# A nanobody against a rhodanese domain-containing protein

Target, a rhodanese domain-containing protein: MGFLDFIFGTKKRQVQDFLDNGAVVLDVRTQREWDKGHIENSKHIPLDDLHNHVNELKQMNKPFVVCCESGIRSAKAAKFLNLNNIEATNGGGWVGLSKKL

Starting nanobody, numbered sequentially along the chain: QVQLVESGGRLVQTGGSLRLSCAASGDVKNIKTMGWFRQAPGKEREFVAAILLRIGIIYYADSVAGRFTISRDNAKNTVALQMNSLKPEDTAIYYCAASSRDTMGIEFDYWGQGTQVTVSS

Predicted complex (target, then binder):
């Protein structure tokens, strides 16, 4: 088992723990990306607009699994949410995440 | 084995909205993907939208993204297509399609008879 396999395996377990605790999938891609396709029933807030939704997200009182195209924007979003006391984890790319649901 | 019946096609004006429905019956337990295609006169059939029922992925053609919404009702084995901001170029026969595979691809196994949508100026 390589180092990368270990790292990816650890992330898979963390995402599954969030989903088991009722996490909402939060897609932070652009509106155009969302319009072309997305995970059914996911919540959509583009990364550039996320700061305007902090209170809304806090009131949901749910953990979040954040996704985007490749995982870069969702990592930034998860970090931002956790700094605002909203429990979030990086779920990576949305297509790959859909296979774990 | 699987029968698909579309409904809801009619004449609407440009800018209008229309909701199509597709009911699946028969051996529906094996259906993993449902979607919509359309064929305008003199043109090849083109993909519109699909939903992968088990993994919950939704896809749209570029020409309808942001205007059309596919949804499902698992209790009734139905899939709907909400069409907003309709344009004359959306005029076509709309076909419901289903596959026993998780595929957005070329190979849909079952097809409905189609429902006519006409968008006038």

The structures described here are models, and the effects on binding are estimates drawn from them, with no experimental test.

## CDR2 along the target's Gly37–Ile39 strand and nearby helices

The first candidate is Ile57→Tyr + Tyr59→Ile, in the nanobody's CDR2. Ile57 rests against Trp94 and Ser98 on a target helix, while Tyr59 grazes target Lys36 and Gly37. The pair is predicted to destabilize the complex, so the starting design remains the parent, the best design so far. The variant has no reliable binding pose, and neither mutation can be blamed separately.

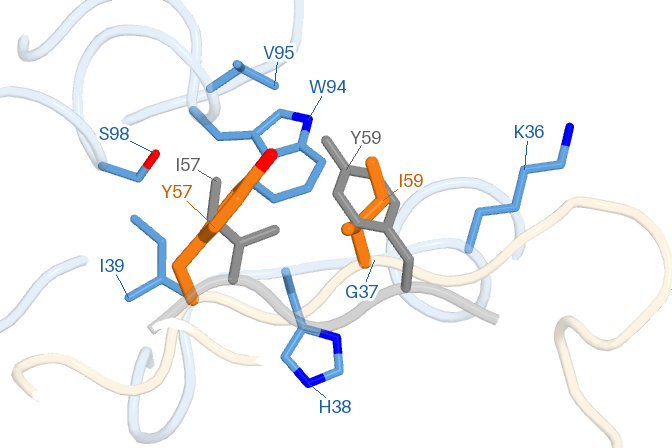
Ile57→Tyr + Tyr59→Ile, with old side chains in gray, new ones in orange, and target residues including Lys36, Gly37, Trp94 and Ser98 in blue. These views use one predicted model apiece and draw its polar contacts as dashes; the text counts only contacts that most of the models share.

Ile58→Tyr changes the CDR2 residue between those two, which makes a backbone-to-backbone hydrogen bond with target His38 and leans against target Glu40. The prediction is a less stable complex, and the parent stays. The tyrosine cannot be placed with confidence. It offers the same backbone groups, so its bulky ring is the likelier difficulty.

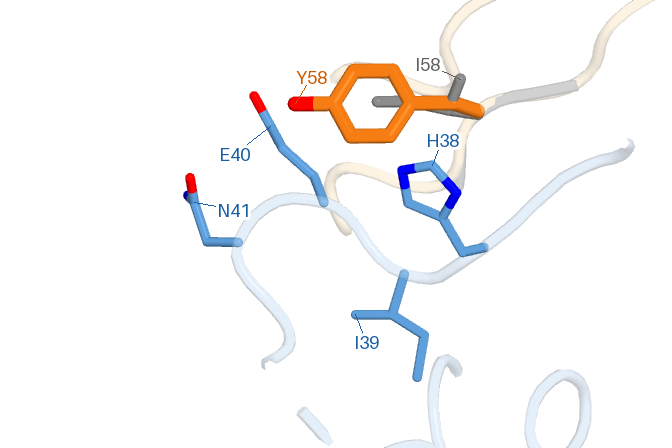
Ile58→Tyr laid onto the parent's pose, beside target His38, Ile39, Glu40 and Asn41.

Ile58→Ala instead trims the side chain beside target Glu40 to a methyl group. This too is predicted to destabilize the complex and is dropped. No dependable pose emerges, but the result suggests that the backbone bond needs support from side-chain packing.

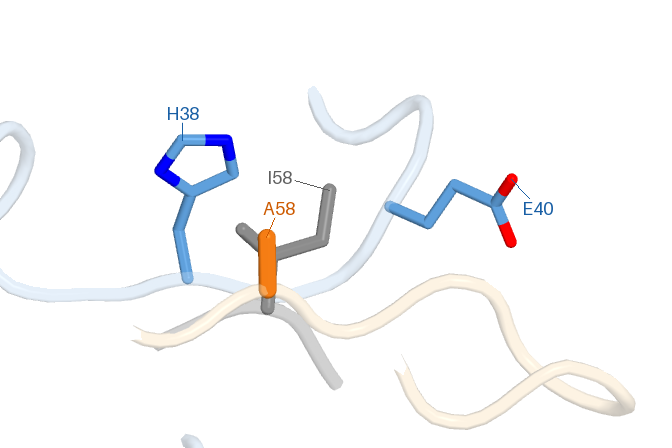
Ile58→Ala superimposed on the parent's pose, with target His38 and Glu40.

Ile55→Met + Ile58→Tyr combines a change at a CDR2 residue that only brushes target Ser98 with the tyrosine beside target His38 and Glu40. The modelled complex is destabilized, and neither mutation is kept. Its geometry is uncertain, and because Tyr58 is unfavorable alone, we learn little about the methionine.

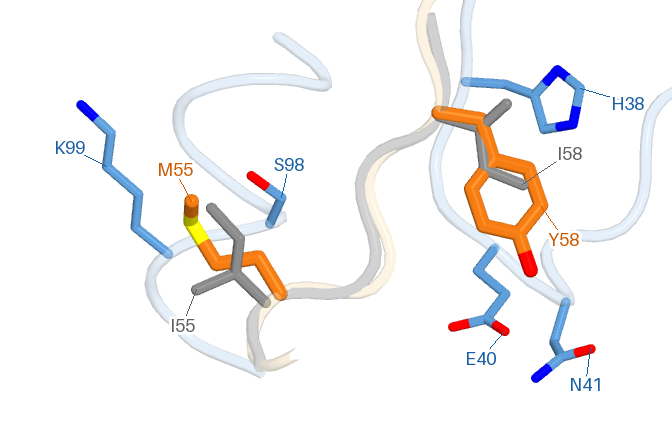
Ile55→Met + Ile58→Tyr laid onto the parent's pose, near target His38, Glu40, Ser98 and Lys99.

## Around target Glu40 and the flanks of the strand

Ile51→Lys puts a positive charge on a CDR2 position that touches Glu40, in a target loop. It is predicted to destabilize the complex, so Ile51 stays. One might expect a salt bridge, but there is no trustworthy pose to show one. Framework Arg72 of the nanobody already pairs with that glutamate, and another full positive charge nearby may be unwelcome.

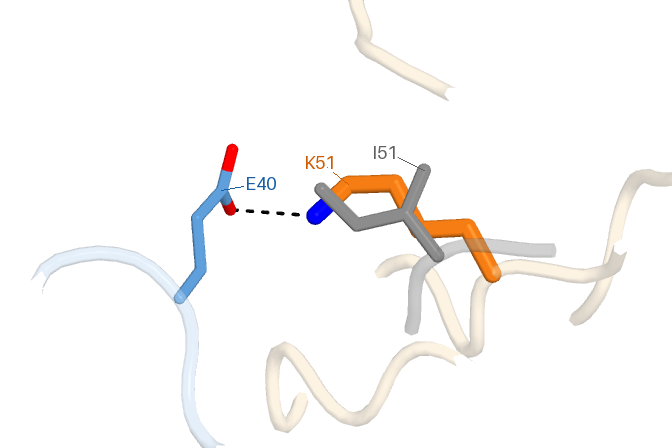
Ile51→Lys next to target Glu40.

In Ile57→Val + Tyr59→Glu, the side chain against target Trp94 and Ser98 is shortened, and the ring skimming target Lys36 and Gly37 becomes an acid. Predicted stability falls, and the candidate is set aside. Its contacts cannot be read reliably. Reduced packing against the helix is plausible, though the new charge could equally be responsible.

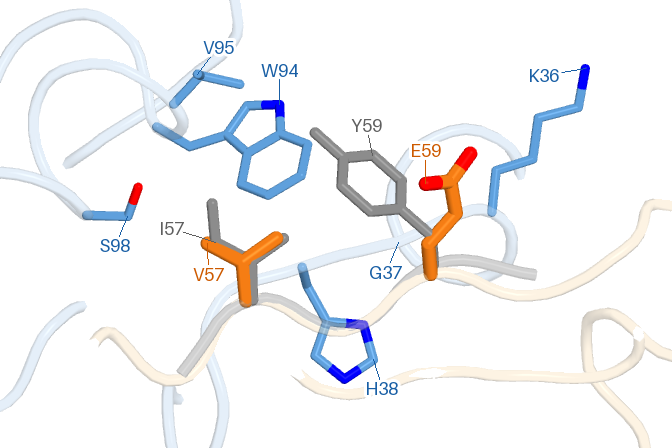
Ile57→Val + Tyr59→Glu among target residues including Lys36, Gly37, Trp94 and Ser98.

Ile58→Thr keeps a β-branched shape beside target His38 and Glu40, but makes it smaller and polar. The mutation is predicted to destabilize the complex and is not retained. The pose is unresolved; as with alanine, the loss of nonpolar surface is a reasonable guess.

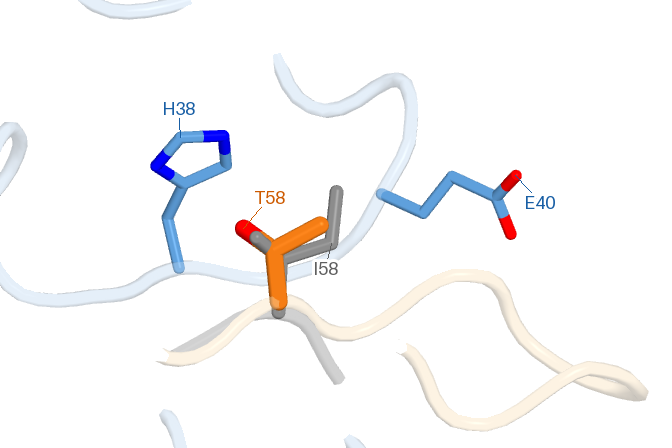
Ile58→Thr overlaid on the parent's pose, alongside target His38 and Glu40.

Next comes Ile51→His + Tyr59→Arg, replacing the isoleucine against target Glu40 and the tyrosine at the edge of target Lys36 and Gly37. Predicted stability is essentially unchanged, and the parent stands. His51 keeps the contact with Glu40 and adds a hydrogen bond to it, while Arg59 makes only glancing contact with target Lys36, Gly37, Trp94 and Val95. The new bond may merely repay the cost of taking polar groups out of water, or the two mutations may offset each other.

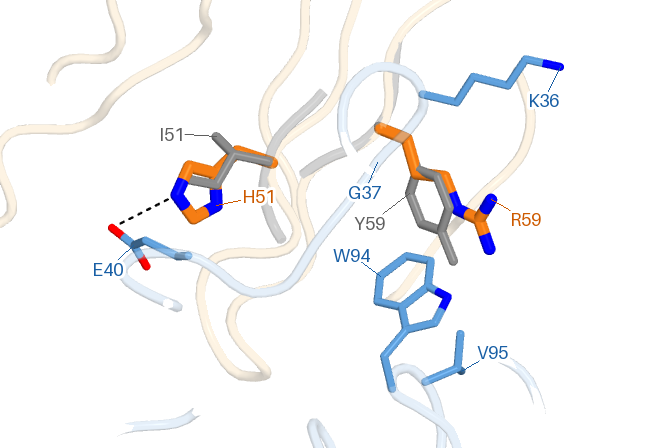
Ile51→His + Tyr59→Arg with target Lys36, Gly37, Glu40, Trp94 and Val95.

Ile55→Val removes a carbon from a side chain that hardly reaches target Ser98. The complex is predicted to be about as stable as before, so Ile55 remains. Valine touches the serine just as lightly, which probably explains the indifference. Elsewhere, a salt bridge appears between nanobody Asp62 and target Lys36, without an evident net benefit.

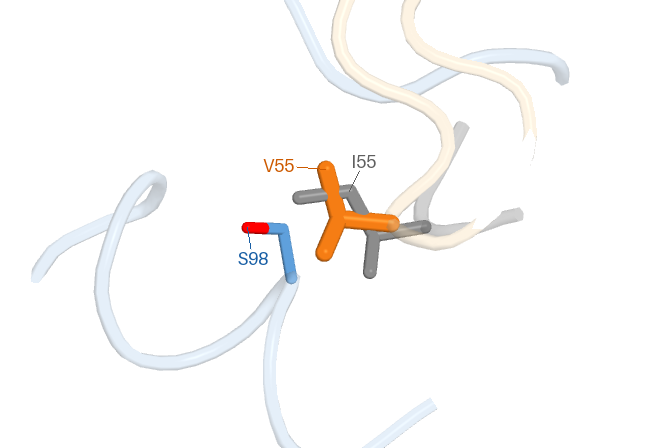
Ile55→Val beside target Ser98.

## The backbone pairing with target His38 and Glu40

Gly56→Ser + Tyr59→Trp adds a side chain to the CDR2 glycine whose backbone hydrogen-bonds to that of target Glu40, and enlarges the ring near target Lys36 and Gly37. Together they are predicted to destabilize the complex, and both are discarded. The model settles on no convincing arrangement. Glycine may allow a backbone conformation or close approach that serine resists, although the tryptophan could also contribute.

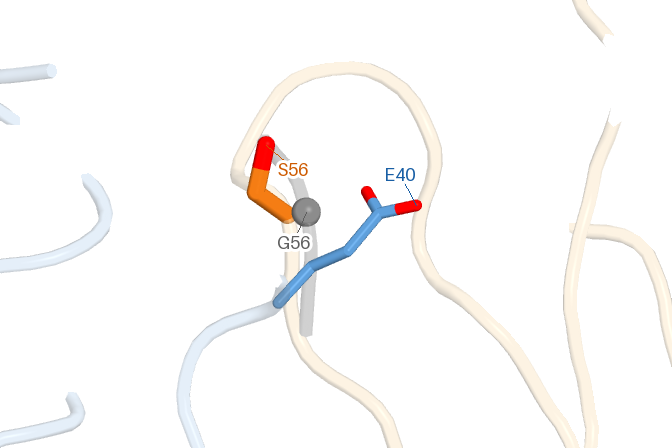
The Gly56→Ser mutation and target Glu40.

Ile58→Leu moves the branch point of the side chain that lies against target Glu40, at the residue whose backbone bonds to target His38. This is predicted to stabilize the complex, and the candidate becomes the parent. Leu58 preserves both interactions and now also nestles against His38. Leucine has the same nonpolar bulk as isoleucine, so the gain probably comes from shape: branching farther from the backbone seems to fit a space that alanine and threonine underfill and tyrosine crowds.

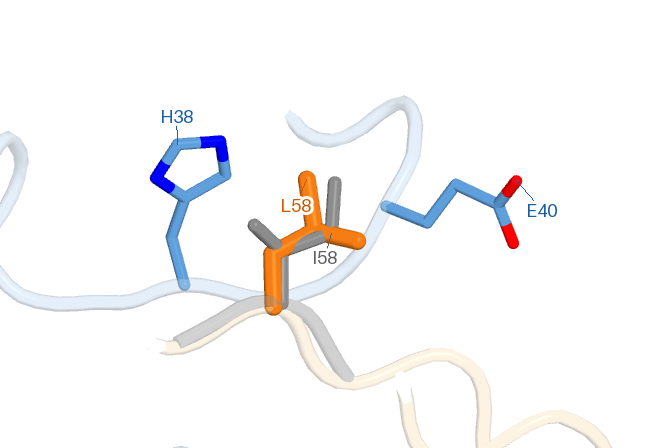
Ile58→Leu with target His38 and Glu40.

On the Leu58 parent, Gly56→Ile + Tyr59→Asn again alters the glycine bonded to target Glu40 and the tyrosine bordering the strand. A large destabilization is predicted, and the parent is kept. There is no credible pose to inspect. A bulky β-branched residue could disturb the backbone pairing more than serine would, but both glycine replacements come with a change at nanobody position 59, so this remains an inference.

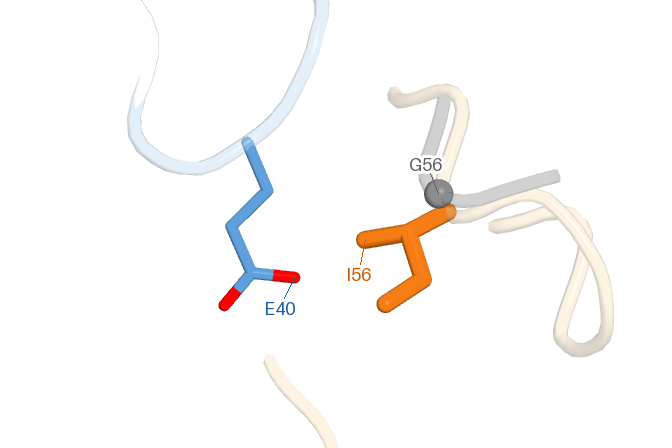
The Gly56→Ile mutation beside target Glu40.

## The target's Trp94–Lys99 helix and the adjoining strand

Ile57→Leu + Glu107→Pro changes the residue lying against target Trp94 and Ser98, along with a CDR3 residue that has no persistent target contact. The pair is predicted to stabilize the complex, and both mutations join Leu58 in the parent. Leu57 holds the helix contacts and also reaches target Ile39, spanning helix and strand, while Pro107 makes no lasting contact. The extra hydrophobic packing is an attractive explanation, but proline could also help by restricting CDR3.

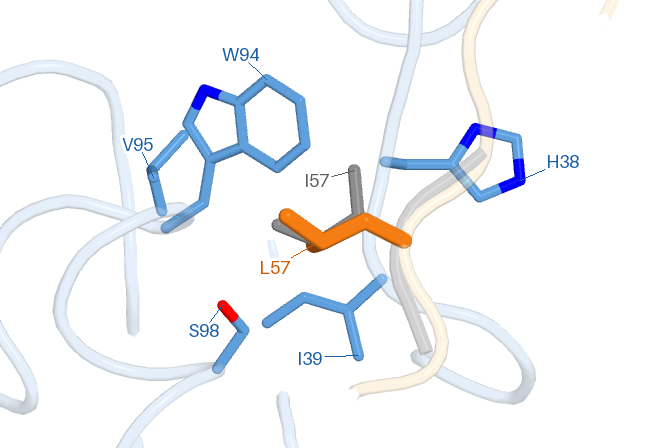
Ile57→Leu amid target His38, Ile39, Trp94, Val95 and Ser98.

Leu58→Phe puts an aromatic ring where leucine fits against target His38 and Glu40. The computed complex is strongly destabilized, so Leu58 stays. The variant cannot be positioned with any assurance. Taken with tyrosine, it suggests that a broad, rigid ring suits this site poorly, with or without a hydroxyl.

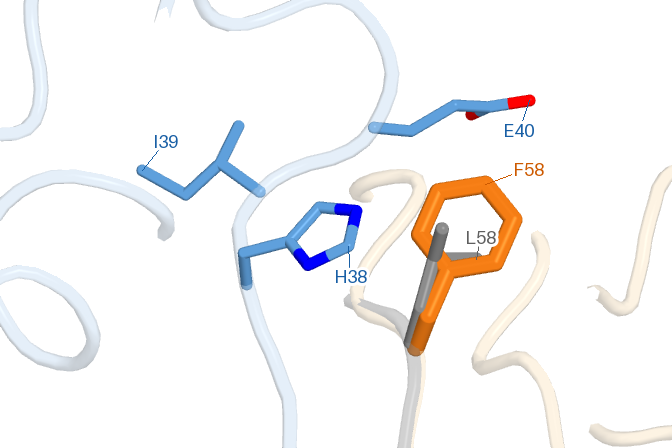
Leu58→Phe laid onto the parent's pose, near target His38, Ile39 and Glu40.

Ile55→Leu + Ile106→Gly replaces the isoleucine that just skims target Ser98 and removes a CDR3 side chain with no steady hold on the target. This candidate is predicted to stabilize the complex greatly, and both mutations are carried forward. Leu55 now lies against Ser98 and Lys99 of the target helix, whereas Gly106 has no consistent partner. Leucine's forked tip may reach surface that isoleucine and valine miss, perhaps including the lysine's aliphatic stem. An indirect contribution from the glycine cannot be separated out.

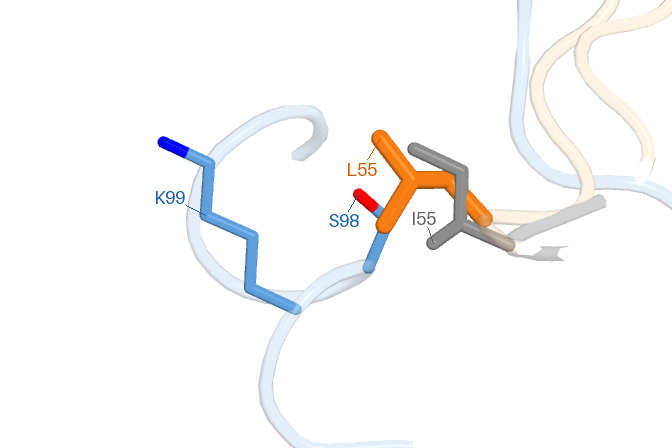
Ile55→Leu next to target Ser98 and Lys99.

Leu58→Ile + Tyr59→Lys restores the original residue beside target His38 and Glu40 and replaces a tyrosine that, in this parent, rests on target Trp94. The prediction is a much less stable complex, and neither change is adopted. Ile58 keeps the backbone bond and the Glu40 contact but gives up packing against His38, and Lys59 only grazes target Lys36, Gly37 and Trp94. Nearby, nanobody Leu57 trades target Ile39 for Val95, framework Tyr60 loses its packing against target Lys36, and nanobody Ile51 gains contact with Glu40. Looser packing along the strand is the likely cost, possibly compounded by bringing two lysines together.

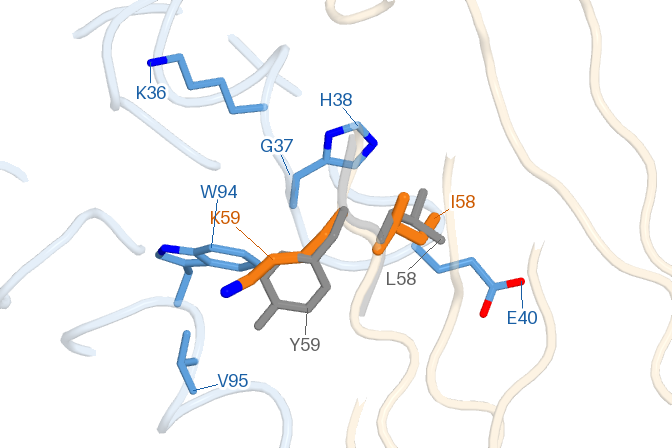
Leu58→Ile + Tyr59→Lys with target residues including Lys36, His38, Glu40 and Trp94.

Leu55→Val + Leu58→Thr shortens both the leucine against target Ser98 and Lys99 and the one against target His38 and Glu40. It is predicted to destabilize the complex severely, leaving the parent in place. No reliable contacts can be assigned. Threonine has already been unfavorable at this position, and valine has shown little reach toward the helix, so both patches may suffer.

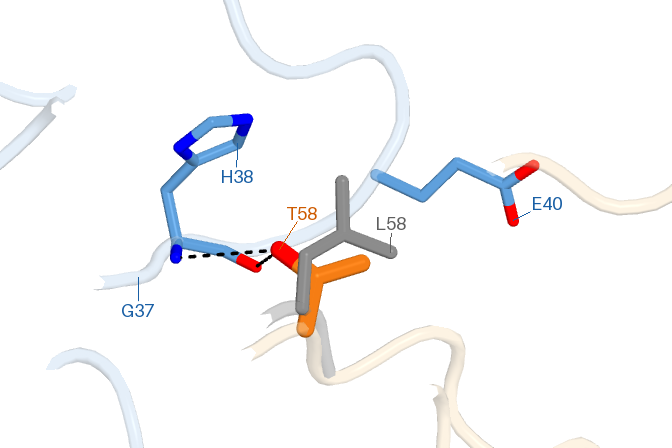
The Leu58→Thr mutation near target Gly37, His38 and Glu40.

Leu55→Phe + Phe108→Tyr enlarges the side chain on target Ser98 and Lys99 and adds a hydroxyl to a CDR3 residue lacking regular target contact. Predicted stability hardly moves, and the parent is retained. Phe55 covers the same helix residues, Tyr108 finds no steady partner, and nanobody Leu57 shifts from target Ile39 to Val95. Position 55 appears to have room for a ring, with no clear advantage in this combination.

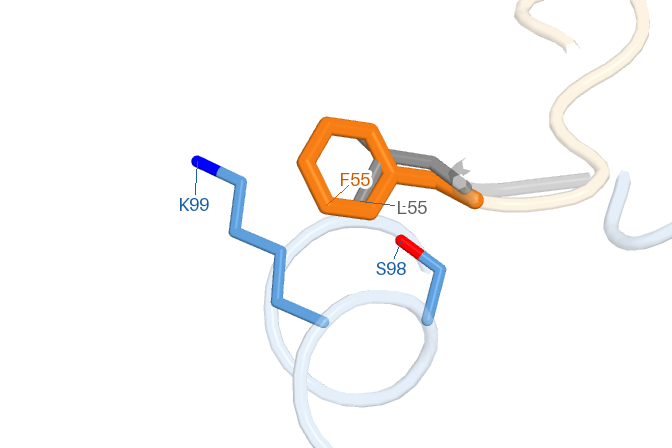
Leu55→Phe beside target Ser98 and Lys99.

## The interface as a whole

The best design carries Ile55→Leu + Ile57→Leu + Ile58→Leu + Ile106→Gly + Glu107→Pro. Together these mutations are predicted to stabilize the complex greatly relative to the start, and the interface is modelled with confidence.

Its sequence: QVQLVESGGRLVQTGGSLRLSCAASGDVKNIKTMGWFRQAPGKEREFVAAILLRLGLLYYADSVAGRFTISRDNAKNTVALQMNSLKPEDTAIYYCAASSRDTMGGPFDYWGQGTQVTVSS

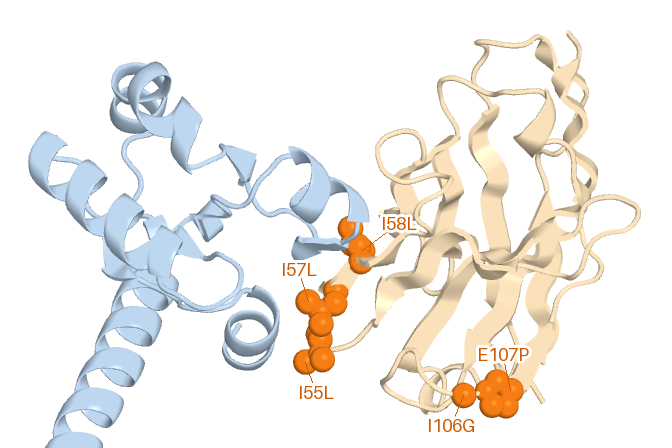
The whole final complex, with the target in pale blue, the nanobody in pale orange, and side chains that differ from the start as orange spheres.

The predictions favor a binder that lays its backbone along the target's short strand and the residues flanking it. Nanobody Gly56, Leu58 and Tyr60 make backbone hydrogen bonds with target Glu40, His38 and Lys36, respectively. Framework residues flank this pairing: Arg72 forms a salt bridge with target Glu40, Asp62 forms one with target Lys36, and Ala65 sits against target Asp35 and Lys36. No candidate mutates these framework positions, so their importance is read from the model alone.

Around that pairing, the predictions favor nonpolar side chains of a particular shape. The clearest case is leucine at nanobody position 58, against target His38 and Glu40, where a single mutation isolates the gain. Leucine is also favored at 57, between target Ile39, Trp94 and Ser98, and at 55, on target Ser98 and Lys99, where phenylalanine seems tolerated. Each of those two leucines arrives with a CDR3 mutation that may share the credit. Tyr59, against target Trp94, is worth keeping, although it is never changed alone.

The changes to avoid, by these predictions, are aromatic, small or polar residues at nanobody position 58, lysine at 51 and, less certainly, any side chain on Gly56. Candidates that add a hydrogen bond or salt bridge without fuller packing come out level, while the predicted gains accompany closer nonpolar fit around an intact backbone pairing.